User: Which surface of the target, a nucleotidyltransferase family protein, does this nanobody cover?

Target: MTEELDTLRRVVGKLEEGGFNYMLTGSMAMGFYSIPRMTRHSDIVIVLSDKDIGKFVRLFEEDFFVDEYMVRESWNSKLMFNIFDKKSLFKIDFIIMQNENYEVLKFERKRRFTFEGFEINVISIEDLIVSKLFWARNSESQSS

Starting nanobody: EVQLVESGGGLVQAGGSLRLSCVASGIDISGSLMAWYRQPPGNERDWVATITREKTQYADSVKGRFTVSRDNAKNTLYLQMNSLEPEDTATYYCWDQRGEIWGQGTLVTVSS

Folding the sequences together gives this model.
């Protein structure tokens, strides 16, 4: 098991222990659909209420670099935040789910995978493809 | 250009003290999560200490002996190392989350 997958396994384990609703997305998710990718981080969409931020931080702070101030600031600004595995420095980017119709629908369609001895929730292939197409279209004016 | 530069390493007898500095340039470290790591000869880098806006954390092996601090006016992170042991011999690195960068390291040798 690579360091990246070991980090992901431990993150997923903590999220499930804490009862957080989440799904893997982005390039790491492509690998679960047999599209090999090398990536330096994982992207996870998480449902996170203000009342649960303290619990989130306590679950991660022993093994991961996480700053409660930064998580609260990102939550208030509806942005993403990151954590880093102290051991590997592999980055996990958390995207805070917005309460919009399509975002909710993507969560309803998430799939459960068993991979190398652990289970993980992953964005559906359909929504992953749509996300990649939307990103590519929106990035055209920023492409060089 | 963004840089972290460690200094203050050297040879010290067991039981002694050293203060390491990590000076940042090209980036403001105020409020940033920063960490000290160390790499013993022939081994992996190990986490030593973390400082955030709100708190500090320490590896069990250094608790009570090491203190991490920050001087925002000087854009500098410090590691005060007391009661040094031969097992503390390592190259010490600072790391900054905001810039996602390492310094070049400073060597600490603790003789018995």
């Amino acid at each position: 098991m690579t360091e990246e997958l070991d980090t992901l396994r431990r993150v997923v384990g903590k999220l499930e222990e804490g009862g957080f609703n989440y799904m893997l997305t982005g390039s790491m998710a492509m690998g679960f659909y047999s599209i090999p990718r090398m990536t330096r981080h994982s992207d996870i969409v998480i449902v996170l209420s203000d009342k649960d931020i303290g619990k989130f931080v306590r679950l991660f702070e022993e093994d991961f670099f996480v700053d409660e101030y930064m998580v609260r600031e990102s939550w208030n600004s509806k942005l993403m935040f990151n954590i880093f595995d102290k051991k590997s420095l592999f980055k996990i980017d958390f995207i805070i789910m917005q309460n919009e119709n399509y975002e909710v629908l993507k969560f309803e369609r998430k799939r459960r995978f068993t991979f190398e001895g652990f289970e993980i929730n992953v964005i559906s292939i359909e929504d992953l493809i749509v996300s990649k197409l939307f990103w590519a279209r929106n990035s055209e004016s920023q492409s060089s | 250009e963004v840089q972290l530069v460690e200094s203050g390493g050297g040879l010290v007898q067991a039981g002694g003290s050293l203060r390491l500095s990590c000076v940042a340039s090209g980036i403001d470290i105020s409020g940033s999560l920063m960490a000290w790591y160390r790499q013993p000869p022939g081994n992996e880098r190990d986490w030593v200490a973390t400082i955030t806006r709100e708190k500090t954390q320490y590896a069990d092996s250094v608790k009570g002996r090491f203190t991490v601090s920050r001087d925002n006016a000087k854009n500098t992170l410090y590691l005060q190392m007391n009661s040094l042991e031969p097992e503390d011999t390592a190259t010490y690195y600072c790391w900054d989350q905001r810039g996602e960068i390492w310094g070049q390291g400073t060597l600490v040798t603790v003789s018995s």

Reply: It covers a patch of loop, strand and helix where the target's hydrophobic Phe65, Phe84 and Leu89 lie among its charged Glu61, Asp67, Lys86 and Lys91. All three CDRs and some framework residues take part. Every structure and binding change here is a computational prediction, unconfirmed by measurement.

Numbering is sequential along each chain and follows no antibody scheme. Each design is made from and compared with the reference, the best design so far, initially the starting nanobody.

User: How does T52N+E54D+E100D stack up against the reference?

Reply: Far behind it in predicted binding. In the reference, CDR2's Thr52 rests against the target's Asp67, and Glu54 grazes target Glu68 and Tyr69. CDR3's Glu100 lies against the target's Phe84 and forms a salt bridge with its Lys91. The shorter aspartate may struggle to reach that lysine, but the design has no reliable pose, and the mutations cannot be judged separately.

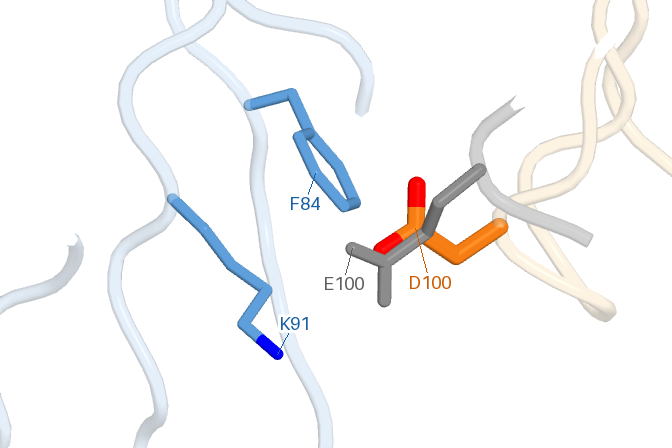
E100D beside target Phe84 and Lys91, with the old side chain gray, the new one orange and target residues blue. Only one of the repeated predictions is pictured each time, with dashes for its possible hydrogen bonds; some don't hold up in repeat predictions, and the text doesn't count them.

User: Is W95V better, worse or a tie?

Reply: Worse, by a large predicted margin. Trp95 in CDR3 spans the target's Phe65, Phe84 and Leu89. With valine there, the nanobody cannot be placed with confidence. Valine is hydrophobic too, but probably far too small to cover that surface.

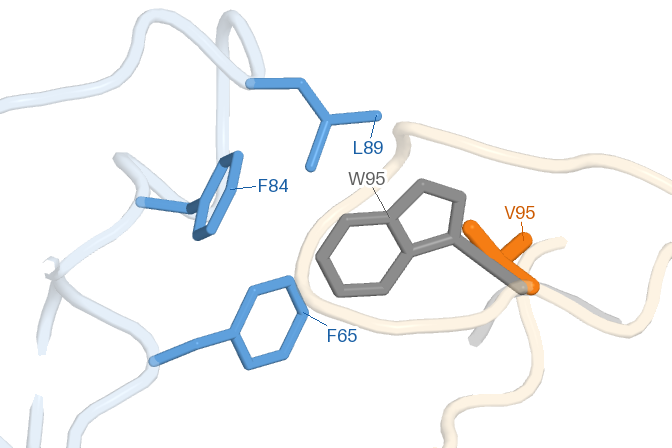
W95V laid onto the earlier design's pose, with target Phe65, Phe84 and Leu89.

User: Is G31D good or bad news for binding?

Reply: Neutral news, as predicted binding stays about level. Gly31 in CDR1 only brushes the target's Asp67, and aspartate brushes both that residue and target Tyr69. The binder's Gln97 also gains a hydrogen bond to the backbone of target Asn82. Position 31 seems peripheral enough to tolerate a charge, and the mutation is not carried forward.

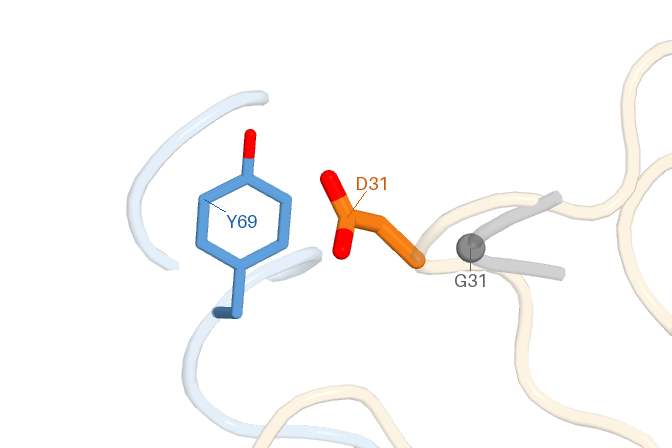
G31D beside target Tyr69.

User: How would binding shift with T50K+Q97N+E100S?

Reply: It is predicted to weaken sharply. In the reference, the binder's Thr50 touches target Phe65, Gln97 hydrogen-bonds to target Asn82, and Glu100 pairs with target Lys91. No dependable arrangement emerges for the new side chains. Serine cannot keep the salt bridge, asparagine shortens the reach, and lysine brings positive charge near target Lys86, so any of them could contribute.

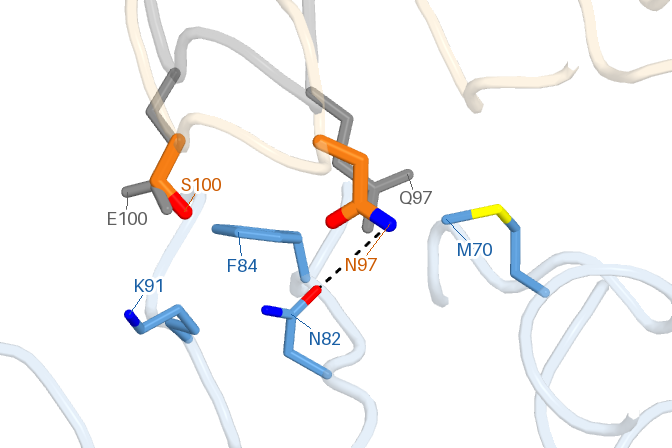
Q97N and E100S with target Met70, Asn82, Phe84 and Lys91.

User: Does W95Y help or hurt?

Reply: It hurts predicted binding, though less severely than valine. Tyrosine keeps an aromatic ring where the binder's Trp95 meets target Phe65, Phe84 and Leu89, but its own placement is uncertain. A smaller, more polar ring plausibly replaces only part of tryptophan's broad face.

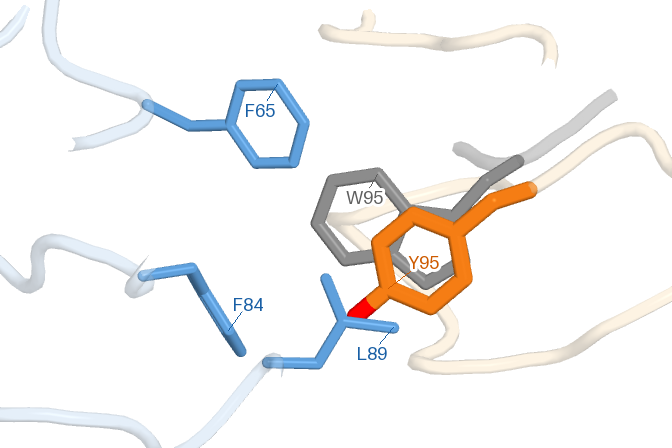
W95Y with target Phe65, Phe84 and Leu89.

User: Does K55L hold more or less affinity than the reference?

Reply: Much less, by prediction. Lys55 in CDR2 forms a salt bridge with the target's Glu61, and with leucine the binding mode becomes unclear. This single mutation suggests that the charge pair matters, since leucine offers a carboxylate nothing comparable.

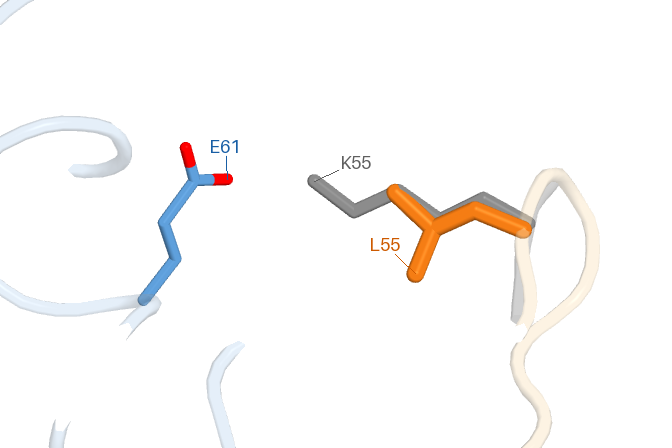
K55L beside target Glu61.

User: Where does A35E+T50M+Q97F stand against the reference?

Reply: Far behind in the predictions. The binder's Ala35 and Thr50 both touch target Phe65, while Gln97 meets target Asn82 and Phe84. The new contacts cannot be trusted. Burying glutamate beside a phenyl ring is a plausible cost, although this design does not isolate it.

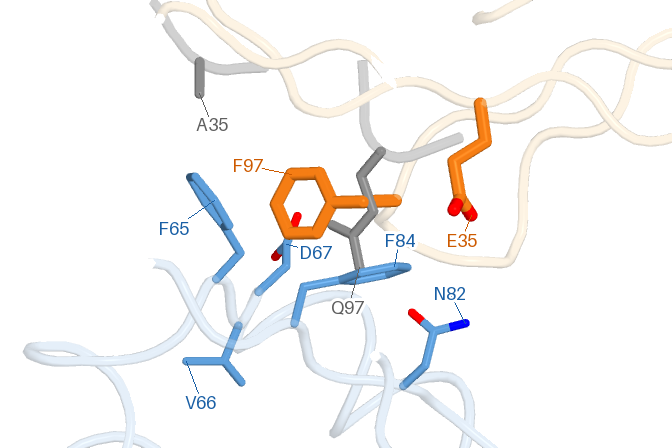
Q97F and A35E with target Phe65, Val66, Asp67, Asn82 and Phe84.

User: Which label fits L33K: better, worse or tie?

Reply: Worse, with a steep predicted loss. Leu33 in CDR1 sits against the target's Phe65 and Val66, and the lysine design finds no convincing fit. A charged tip would probably have to shed water there, with little compensation from those nonpolar neighbours.

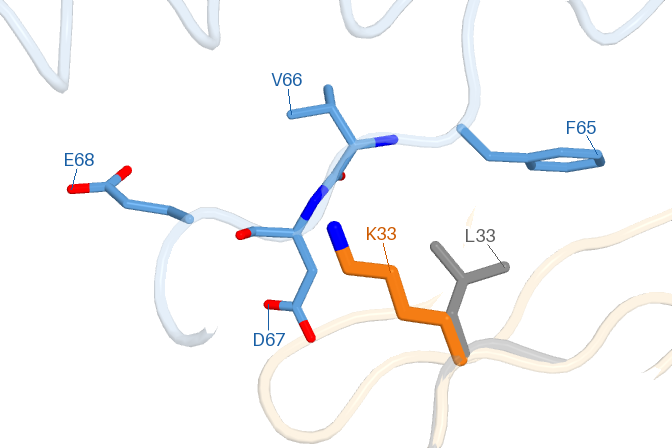
L33K laid onto the earlier design's pose, with target Phe65, Val66, Asp67 and Glu68.

User: What kind of news is T50P+R53I+Q57N?

Reply: Bad news, as computed binding suffers greatly. In the reference's CDR2, Thr50 meets target Phe65, Arg53 lies against target Tyr69, and Gln57 hydrogen-bonds to the backbone of target Glu61. Proline might distort the binder's backbone, and the shorter replacements might lose their partners, but the pose is too uncertain to tell.

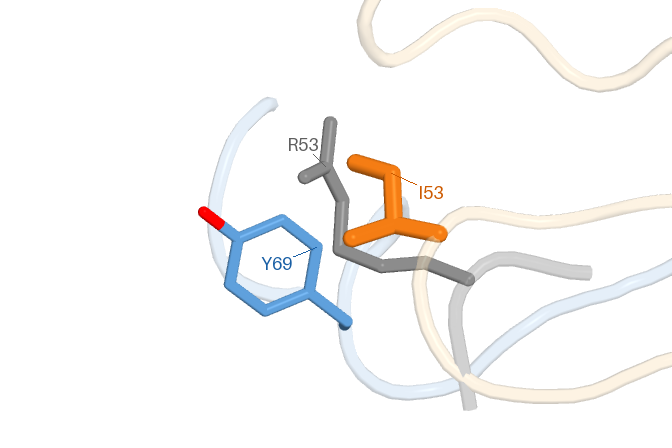
R53I beside target Tyr69.

User: What would T52I do to binding?

Reply: It is expected to leave it about where it is. The binder's Ile52 rests on target Asp67 as threonine does, and its Arg53 gains a salt bridge to that aspartate. The similar branched shape may explain the tolerance, though the contacts don't explain why the extra bridge brings no gain. The starting nanobody remains the reference.

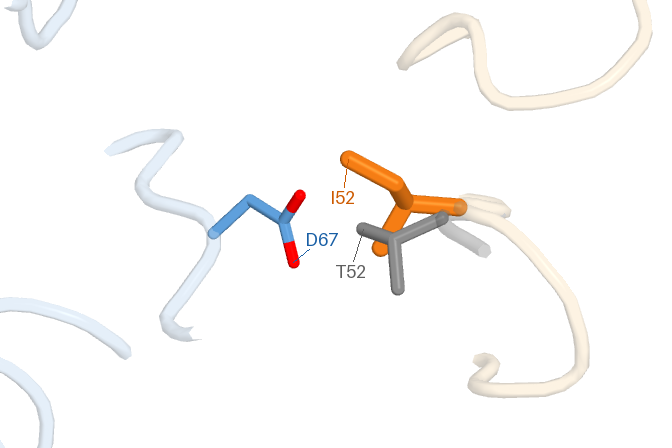
T52I beside target Asp67.

User: Does E54Y+Q57F+Q97F help or hurt?

Reply: It helps predicted binding, and this design becomes the reference. The binder's Tyr54 settles against target Glu68 and Tyr69, which glutamate only grazes. Its Phe57 trades a hydrogen bond to the target's backbone for packing against target Glu61 and Glu62. Its Phe97 gives up the hydrogen bond to target Asn82 but contacts the target's Phe65, Met70, Asn82 and Phe84.

Elsewhere in the binder, Arg53 gains a backbone hydrogen bond to target Asp67, Lys55 adds packing against target Glu61, and Trp47 loses target Phe65. Broader aromatic coverage may outweigh the lost bonds, though no single mutation can take the credit. Q97F also appears in A35E+T50M+Q97F, so a losing combination need not rule out each member.

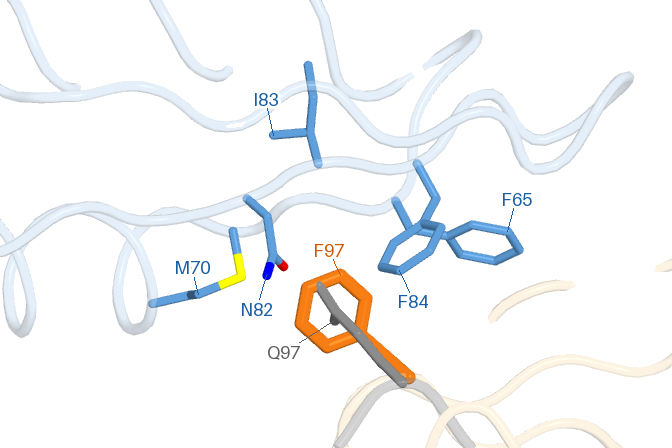
Q97F with target Phe65, Met70, Asn82, Ile83 and Phe84.

User: How much affinity does Y54N+F57Q+W95V retain?

Reply: Far less than the new reference, by prediction. It removes the binder's rings from target Glu68 and Tyr69, from Glu61 and Glu62, and from the Phe65, Phe84 and Leu89 cluster, leaving no credible pose. W95V is very costly alone in the starting nanobody, so it could suffice here.

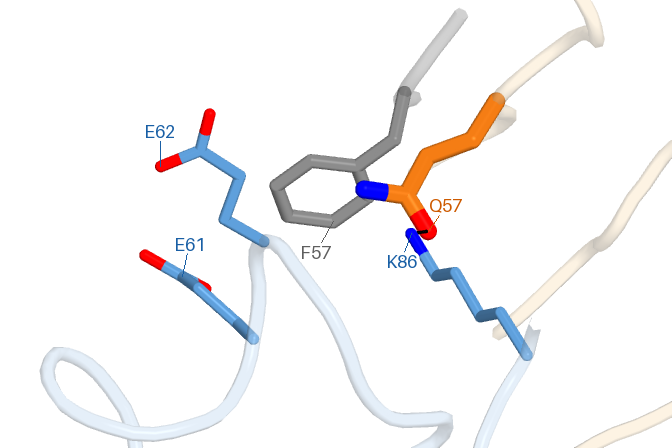
F57Q with target Glu61, Glu62 and Lys86.

User: How does R53I+Y54R+F97Y compare with the reference?

Reply: It falls far behind in modelled binding. The binder's Arg53 and Tyr54 cover the target from Asp67 to Tyr69, while its Phe97 occupies a largely nonpolar site. Tyrosine's hydroxyl may be awkward there, or the CDR2 mutations may spoil the packing. Without a reliable structure, the cause stays open.

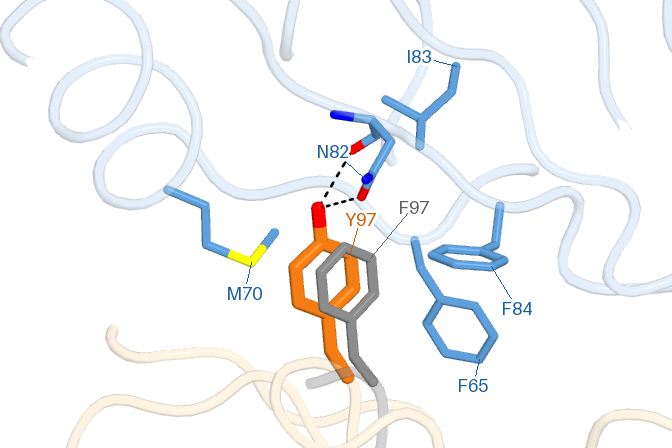
F97Y with target Phe65, Met70, Asn82, Ile83 and Phe84.

User: Better, worse or tie for A35V?

Reply: Better in predicted binding, so Val35 joins the reference. This CDR1 position touches target Phe65 before and after, and valine's extra methyl groups probably fill spare room without adding polarity. The binder's Trp47 regains target Phe65, and its Leu33 and Phe97 reach target Asp67. In exchange, its Thr52 and Arg53 lose their contacts with that aspartate, and its Lys55 loses packing against target Glu61.

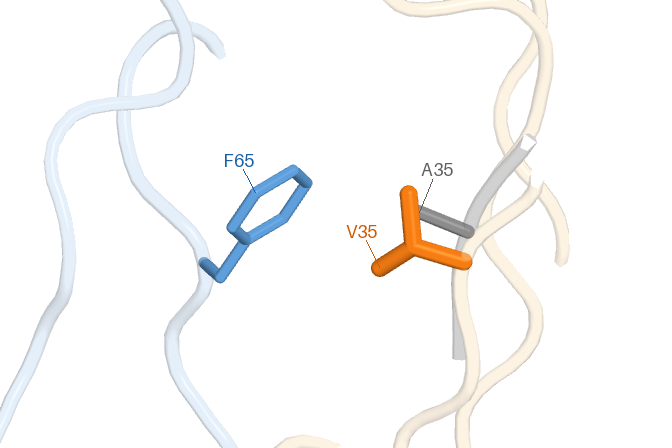
A35V beside target Phe65.

User: Is L33I+R53S+W95Y good or bad news?

Reply: Bad news, with a large predicted drop. In the reference, Leu33 contacts target Phe65, Val66 and Asp67, Arg53 meets target Tyr69, and Trp95 covers the hydrophobic cluster. The new design's position is unresolved. W95Y is unfavorable alone, and altered branching at 33 or a short serine at 53 may add to the cost.

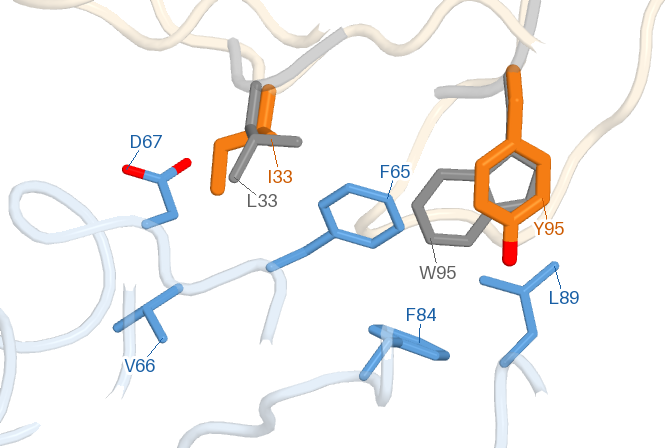
L33I and W95Y laid onto the earlier design's pose, with target Phe65, Val66, Asp67, Phe84 and Leu89.

User: How would binding respond to L33N+F57Y+R98H?

Reply: It is predicted to weaken greatly, and the nanobody sits differently. Its Asn33 only skims target Met70, without leucine's contacts from target Phe65 to Asp67. Its residue 57 leaves target Glu61 for Phe65 and Asp67, hydrogen-bonding to the latter. In CDR3, residue 98 swaps a faint contact with target Met70 for one with target Lys91. Losing the hydrophobic leucine may unseat the binder, consistent with L33K, but that is an inference.

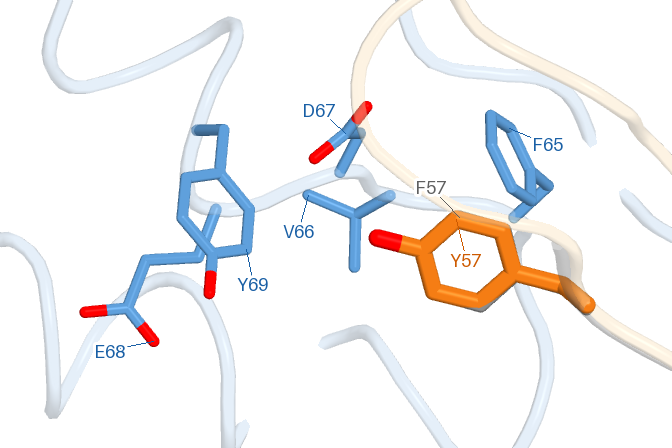
F57Y with the old binder laid onto the new pose, showing target Phe65 through Tyr69.

User: Does T50D help or hurt?

Reply: It helps, according to the prediction, and Asp50 is carried into the reference. This CDR2 residue keeps threonine's contact with target Phe65 and adds a salt bridge to target Lys86. The binder also gains packing from Lys55, Phe57 and Phe97 onto target Glu61, Glu62 and Met70, respectively. Charge pairing is the likely benefit. Lysine, methionine and proline cannot provide it, though they appear here only alongside other mutations.

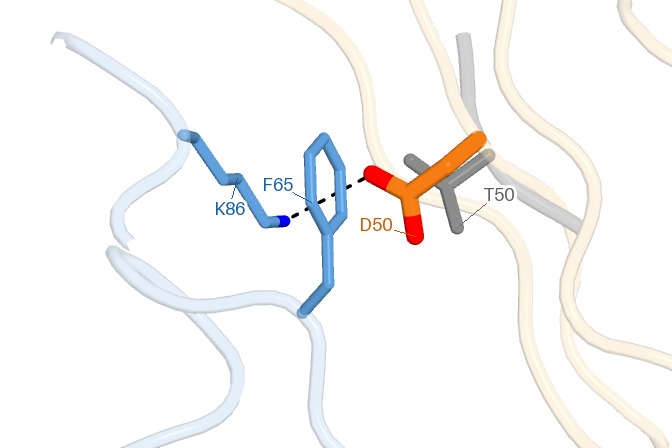
T50D with target Phe65 and Lys86.

User: Does F57N keep more or less affinity than the reference?

Reply: Much less, as computed. The binder's Phe57 lies along target Glu61 and Glu62, whereas asparagine makes no consistent contact, and the binder's Lys55 also loses its packing against Glu61. Glutamates have nonpolar stems that a broad ring can cover, and asparagine is probably too short and polar to do so.

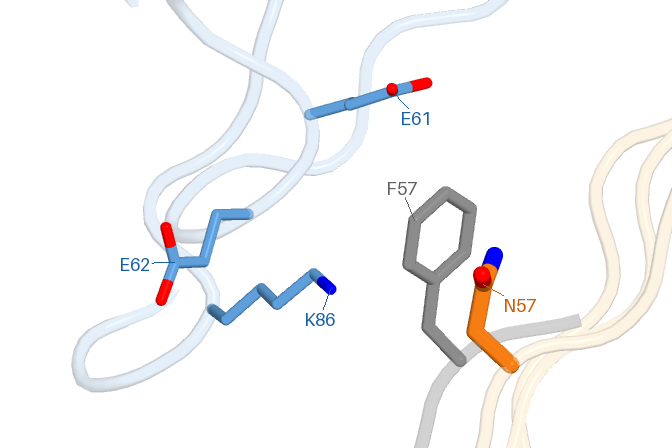
F57N with target Glu61, Glu62 and Lys86.

User: Which design comes out best overall?

Reply: The one carrying A35V+T50D+E54Y+Q57F+Q97F. Its predicted binding is far better than the starting nanobody's, and its interface is modelled with confidence.

Final nanobody: EVQLVESGGGLVQAGGSLRLSCVASGIDISGSLMVWYRQPPGNERDWVADITRYKTFYADSVKGRFTVSRDNAKNTLYLQMNSLEPEDTATYYCWDFRGEIWGQGTLVTVSS

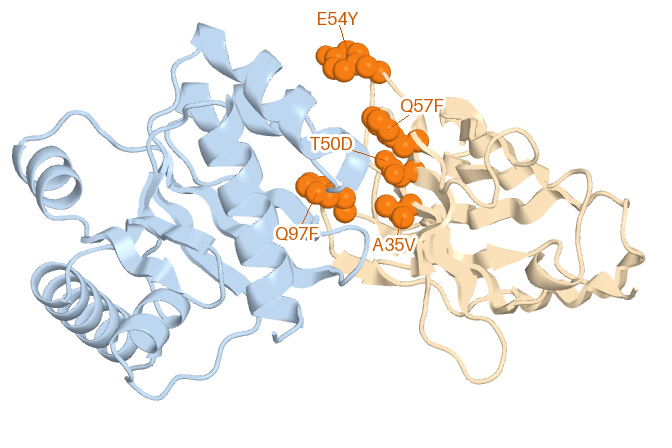
The whole final complex, with the target pale blue, the binder pale orange and side chains that differ from the start as orange spheres.

User: What does this target want from a binder?

Reply: The predictions favor close hydrophobic cover over the target's Phe65, Phe84 and Leu89. On the binder, that means leucine at 33, valine at 35, tryptophan at 95 and phenylalanine at 97, supported by framework Tyr37, Trp47 and Trp102.

Around that core, they favor complementary charges, with the binder's Asp50, Lys55 and Glu100 facing target Lys86, Glu61 and Lys91, respectively. They also favor a phenyl ring at binder position 57. Support for the binder's Arg53, Tyr54, Phe97 and Glu100 is less direct because those positions change only in combinations, while 31 and 52 each tolerate the one substitution tried.

The predictions argue against shrinking the binder's Trp95 or Phe57, removing the charge at 55, or putting lysine at 33. More tentatively, they discourage other polar or charged side chains at 33 and 35, where the binder meets the target's Phe65.